Target, the C2 domain of human Ras GTPase-activating protein 4B: VQGEIHLRLEVWPGARACRLRCSVLEARDLAPKDRNGTSDPFVRVRYKGRTRETSIVKKSCYPRWNETFEFELQEGAMEALCVEAWDWDLVSRNDFLGKVVIDVQRLRVVQQEEGWF

Starting design, a 93-residue minibinder: GRFTEEEKKRIYEEMKEDLLENGKFALEFENDNGIEFMVSARIYEGSLYVTVEEESEKGGMTRLEVFEEPEEAVENDEILKELVDKIDKVINQ

The site combines a sheet with neighbouring loops. The target's strands present Arg44, Arg46, Thr51, Glu53 and Trp86, while its loops supply Ile56, Lys58 and the stretch from Trp88 to Asn94. The binder meets this surface with four strands. All structures and binding effects here are model predictions, and experiments might show otherwise.

## Candidate 1: Y44E

Y44E, on the binder's second strand, makes the modelled interaction much weaker. Tyrosine lies against target Ile56, Lys58 and Trp88, whereas the glutamate variant cannot be placed reliably. A charged side chain probably substitutes poorly for the ring's broad packing surface.

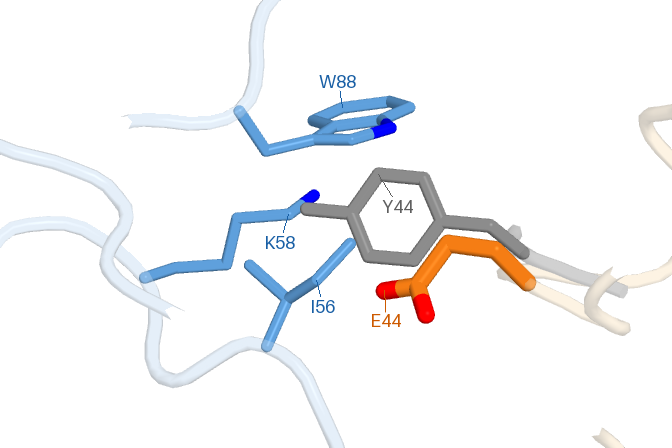
Y44E beside target Ile56, Lys58 and Trp88, with the old side chain gray, the new one orange and target residues blue. The close-ups each come from a single predicted structure, whose polar contacts are dashed; only those that persist from model to model count as bonds in the text.

## Candidate 2: R42M

With R42M, on the same strand, the design is far less likely to bind, by the model. Arginine forms a salt bridge with target Glu53, hydrogen-bonds to the target's Thr54 backbone and touches its Ile56 and Trp88. No dependable complex emerges with methionine, which can supply neither polar interaction.

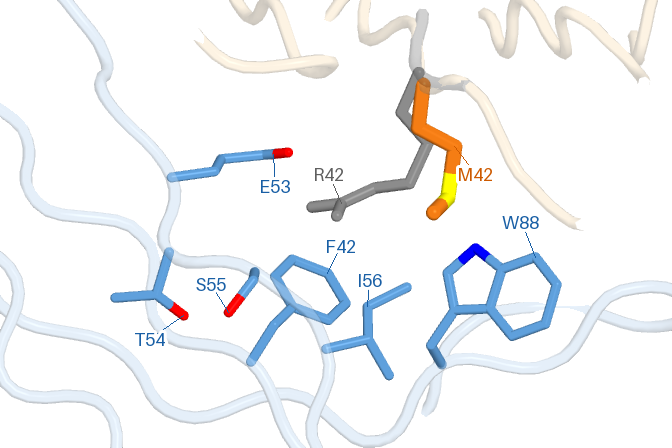
R42M with target Glu53, Thr54, Ile56 and Trp88.

## Candidate 3: E28A

E28A, on the first strand, underperforms in silico. Glutamate pairs with target Arg46, hydrogen-bonds to target Thr51 and rests against target Gly49. Alanine leaves the binder's placement uncertain, plausibly because those polar links are gone.

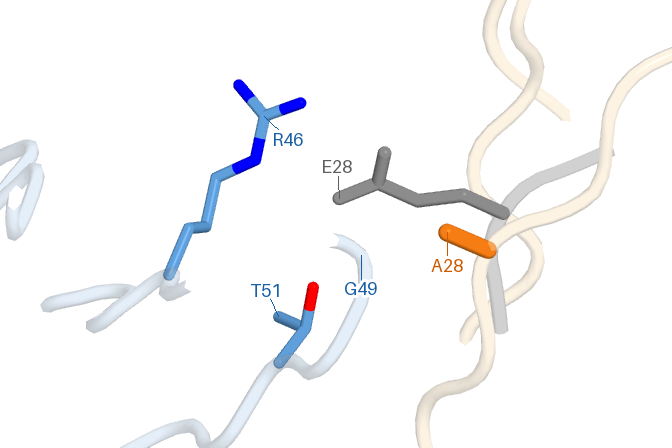
E28A with target Arg46, Gly49 and Thr51.

## Candidate 4: A26E

The modelled interaction gets much weaker with A26E, also on the first strand. Alanine sits against target Thr51. Glutamate may be too bulky or too charged for that space, although there is no trustworthy pose to inspect.

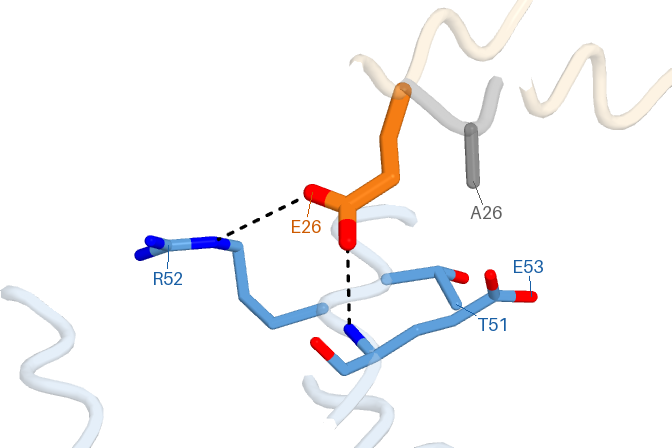
A26E with target Thr51, Arg52 and Glu53.

## Candidate 5: E45W

The loop replacement E45W makes binding less likely, by the model. Glutamate forms a salt bridge with target Lys58, which tryptophan cannot do. The variant's pose is unresolved, suggesting that bulk does not compensate for the lost charge.

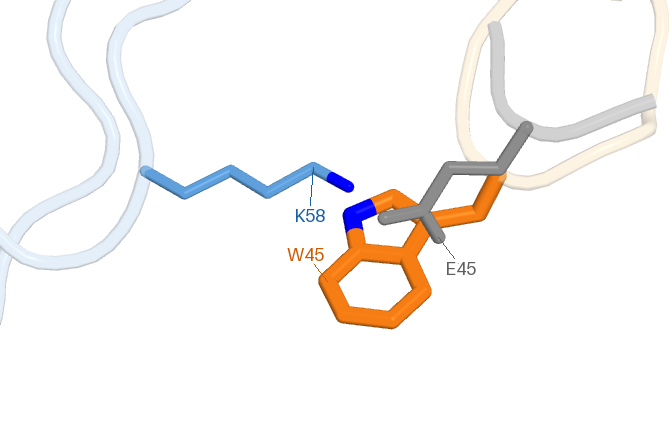
E45W with target Lys58.

## Candidate 6: R42N

R42N underperforms badly in silico and gives no convincing complex. Asparagine is polar, but neutral and probably too short to link target Glu53 and Thr54 as arginine does. Together with methionine, it suggests that this position needs both reach and positive charge.

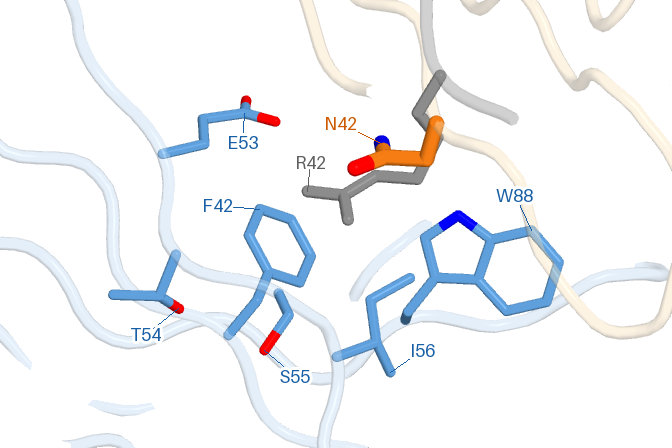
R42N with target Glu53, Thr54, Ile56 and Trp88.

## Candidate 7: T51I

T51I, on the binder's third strand, makes the modelled interaction much stronger and displaces the start as the running best. Threonine has no lasting target contact, but isoleucine packs against target Trp88, whose indole ring likely favors a nonpolar partner. Binder Tyr49 gives up that ring, while binder Ala26 and Met38 gain contact with target Glu53 and Arg44, respectively.

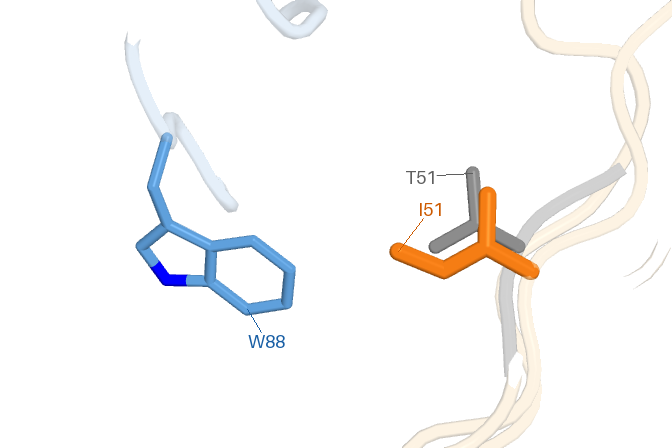
T51I with target Trp88.

## Candidate 8: E45R

By the model, E45R leaves the design far less likely to bind. The salt bridge to target Lys58 gives way to two positive charges in proximity, so attraction presumably becomes repulsion.

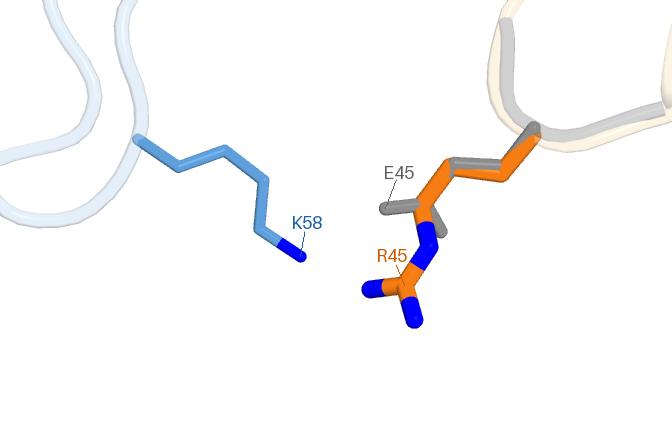
E45R with target Lys58.

## Candidate 9: Y44E

Y44E, now in the T51I background, greatly underperforms in silico. Tyrosine here covers target Ile56, Trp88 and Leu90. Glutamate retains only Ile56 of these, and a new salt bridge to target Lys58 apparently cannot repay the lost packing.

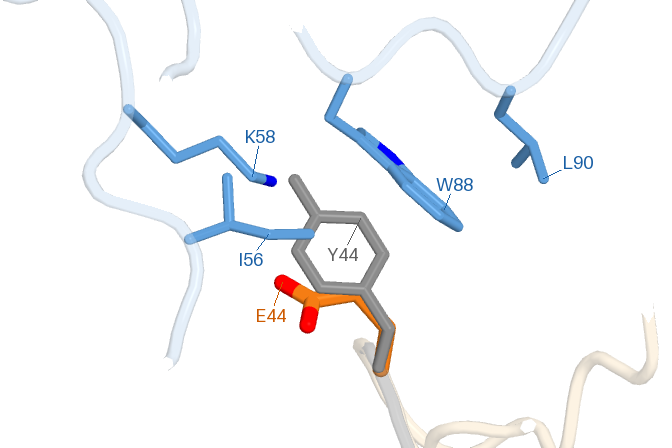
Y44E with target Ile56, Lys58, Trp88 and Leu90.

## Candidate 10: M38I

M38I, on the second strand, outperforms the running best in silico and is carried forward. Methionine touches target Arg44, Arg46 and Thr51, while isoleucine touches only Arg44. Binder Lys24 also gains contact with target Ser55. The benefit may come from isoleucine's branched, less flexible side chain, which suits a strand.

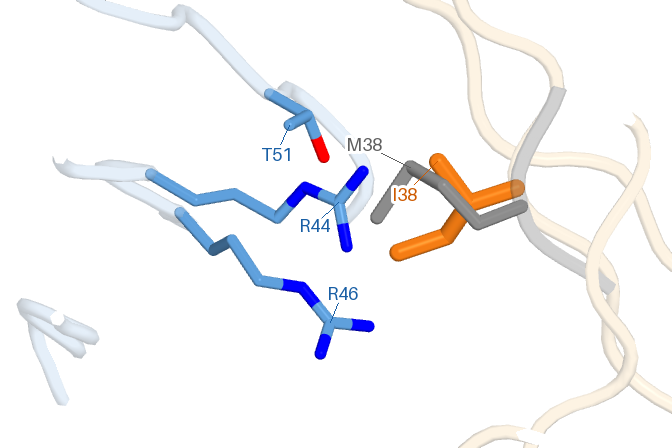
M38I with target Arg44, Arg46 and Thr51.

## Candidate 11: Y49F+R63S

Y49F+R63S, on the third and fourth strands, makes the modelled interaction much weaker. Phenylalanine keeps tyrosine's contact with target Leu90 and adds target Trp88. Arginine hydrogen-bonds to target Asn94 and the backbone of target Asp89, Leu90 and Ser92, whereas serine only grazes target Arg93. Losing that network is the likelier cause, though the pair does not separate the effects.

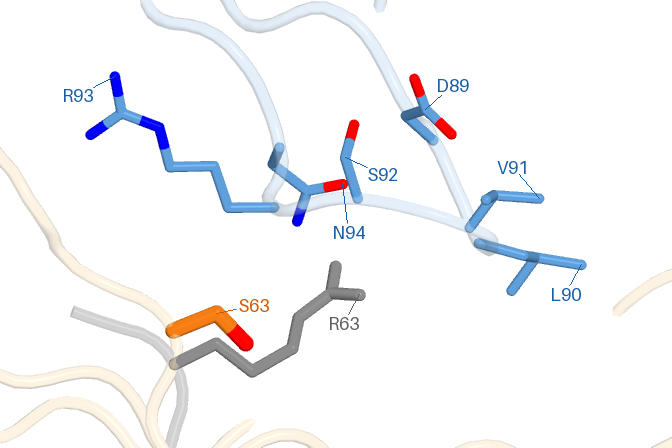
R63S with the target loop from Asp89 to Asn94.

## Candidate 12: E55Q

Binding becomes far less likely, by the model, with E55Q on the third strand. A salt bridge to target Arg46 becomes a hydrogen bond. Since glutamine is nearly the same size, the charge appears to be what matters.

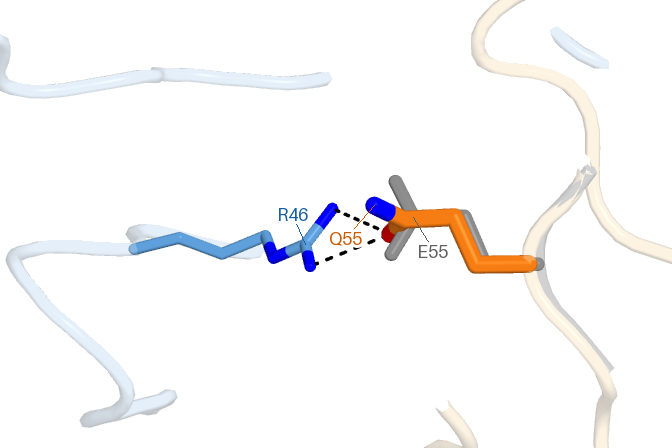
E55Q with target Arg46.

## Candidate 13: R42A+R63A

R42A+R63A underperforms severely in silico, with no reliable bound arrangement. The alanines remove the side chains that hold target Glu53 and Thr54 and the target's Asp89 to Asn94 loop. Each replacement's share of the loss is unknown.

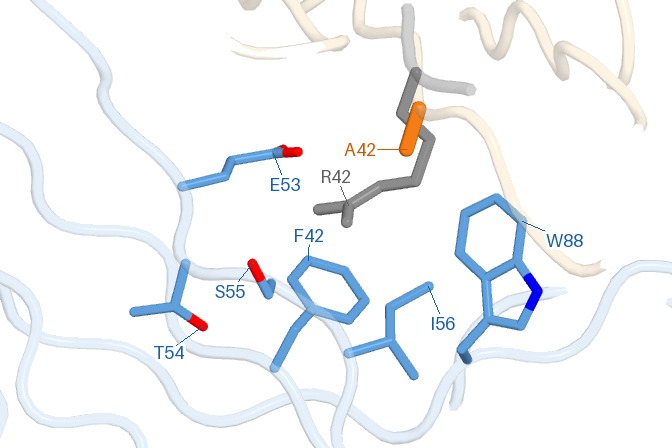
R42A, laid onto the earlier design's pose, with target Glu53, Thr54, Ile56 and Trp88.

## Candidate 14: F25R

After F25R, on the first strand, the modelled interaction is much weaker. Phenylalanine has no persistent target contact, while arginine brings positive charge near target Arg52. That charge may be unfavorable in this background, but proximity alone does not establish the cause.

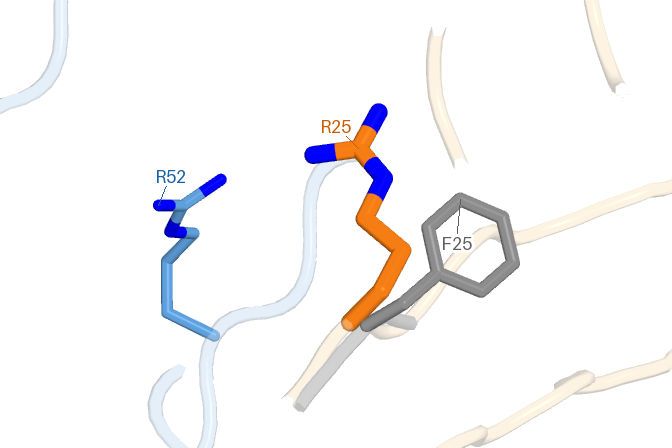
F25R with target Arg52.

## Candidate 15: E53D

E53D, on the binder's third strand, underperforms by a wide margin in silico. Both acids form a salt bridge with target Arg44, but binder Lys24 loses target Ser55, and binder Arg63 loses its bond to the target's Leu90 backbone. The shorter aspartate may preserve its bridge at the expense of the surrounding fit.

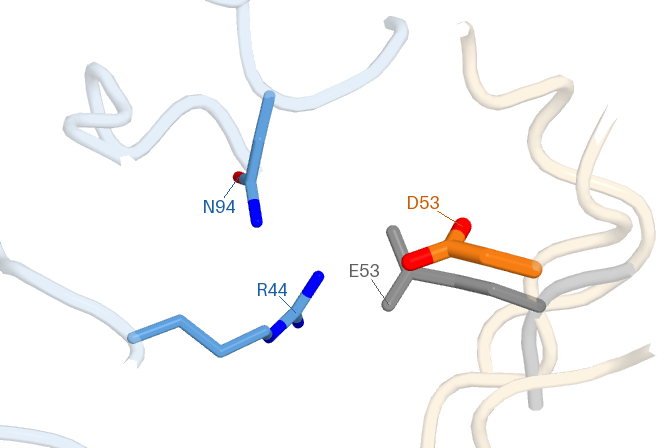
E53D with target Arg44 and Asn94.

## Candidate 16: F25R+G60D

F25R+G60D makes the modelled interaction stronger and becomes the running best. Binder Arg25 again lies near target Arg52, and position 60, on the binder's fourth strand, has no regular target contact before or after. Binder Ser40 gains hydrogen bonds to target Arg44 and Glu53. Comparison with candidate 14 shows that G60D helps when Arg25 is present, perhaps through charge balance, though direct contacts do not explain it.

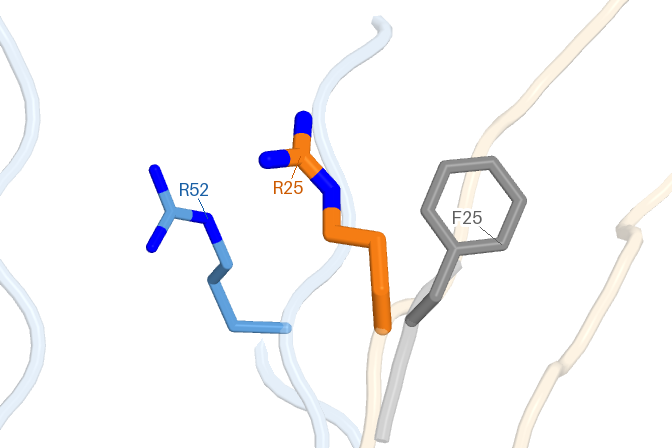
F25R with target Arg52.

## Candidate 17: R63S

R63S alone makes the design far less likely to bind, by the model, and leaves its pose undetermined. Serine is presumably too short to reproduce arginine's hydrogen bonds across the target loop. This supports the interpretation of candidate 11.

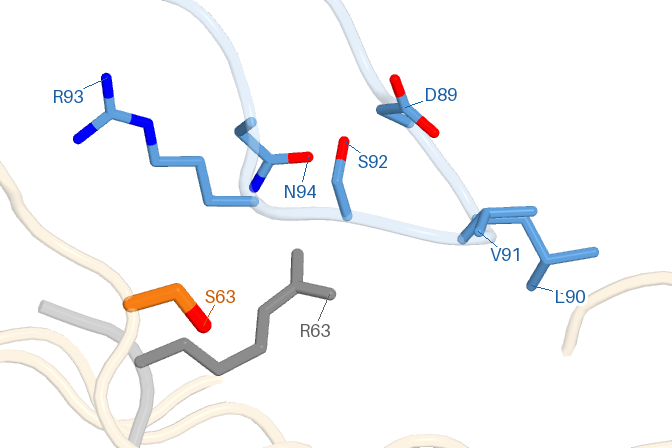
R63S with target Asp89 through Asn94.

## Candidate 18: R25H

With R25H, the modelled interaction is essentially unchanged, and the running best keeps Arg25. Histidine removes the like charge near target Arg52 and makes no sustained target contact, while binder Ser40 loses its bond to target Arg44. These effects may offset each other, or both may be small.

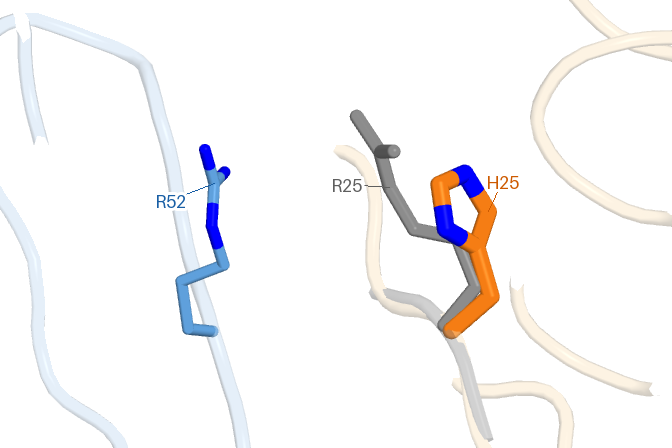
R25H with target Arg52.

## The overall best

Candidate 16, carrying F25R+M38I+T51I+G60D, is the overall best. It far outperforms the start in silico, and its interface is predicted with confidence.

Final sequence: GRFTEEEKKRIYEEMKEDLLENGKRALEFENDNGIEFIVSARIYEGSLYVIVEEESEKGDMTRLEVFEEPEEAVENDEILKELVDKIDKVINQ

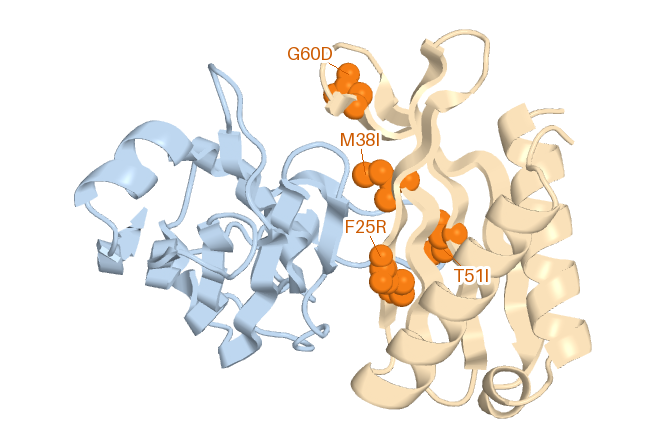
The whole final complex, with the target pale blue, the binder pale orange and side chains that differ from the start as orange spheres.

Against this target, the predictions favor two long, positive anchors on the binder: Arg42 for target Glu53 and Thr54, and Arg63 for the target's Asp89 to Asn94 loop. They also favor glutamates opposite basic residues, with binder Glu28 and Glu55 facing target Arg46, binder Glu53 facing target Arg44, and binder Glu45 facing target Lys58. Around target Trp88, they prefer aromatic and nonpolar packing from binder Tyr44 and Ile51. Elsewhere on the binder, they favor a small Ala26, a branched Ile38 and, where Arg25 is present, an accompanying Asp60.

The predictions argue against replacing either anchor, removing or reversing the glutamates' charges, shortening binder Glu53, or placing glutamate at binder positions 26 and 44.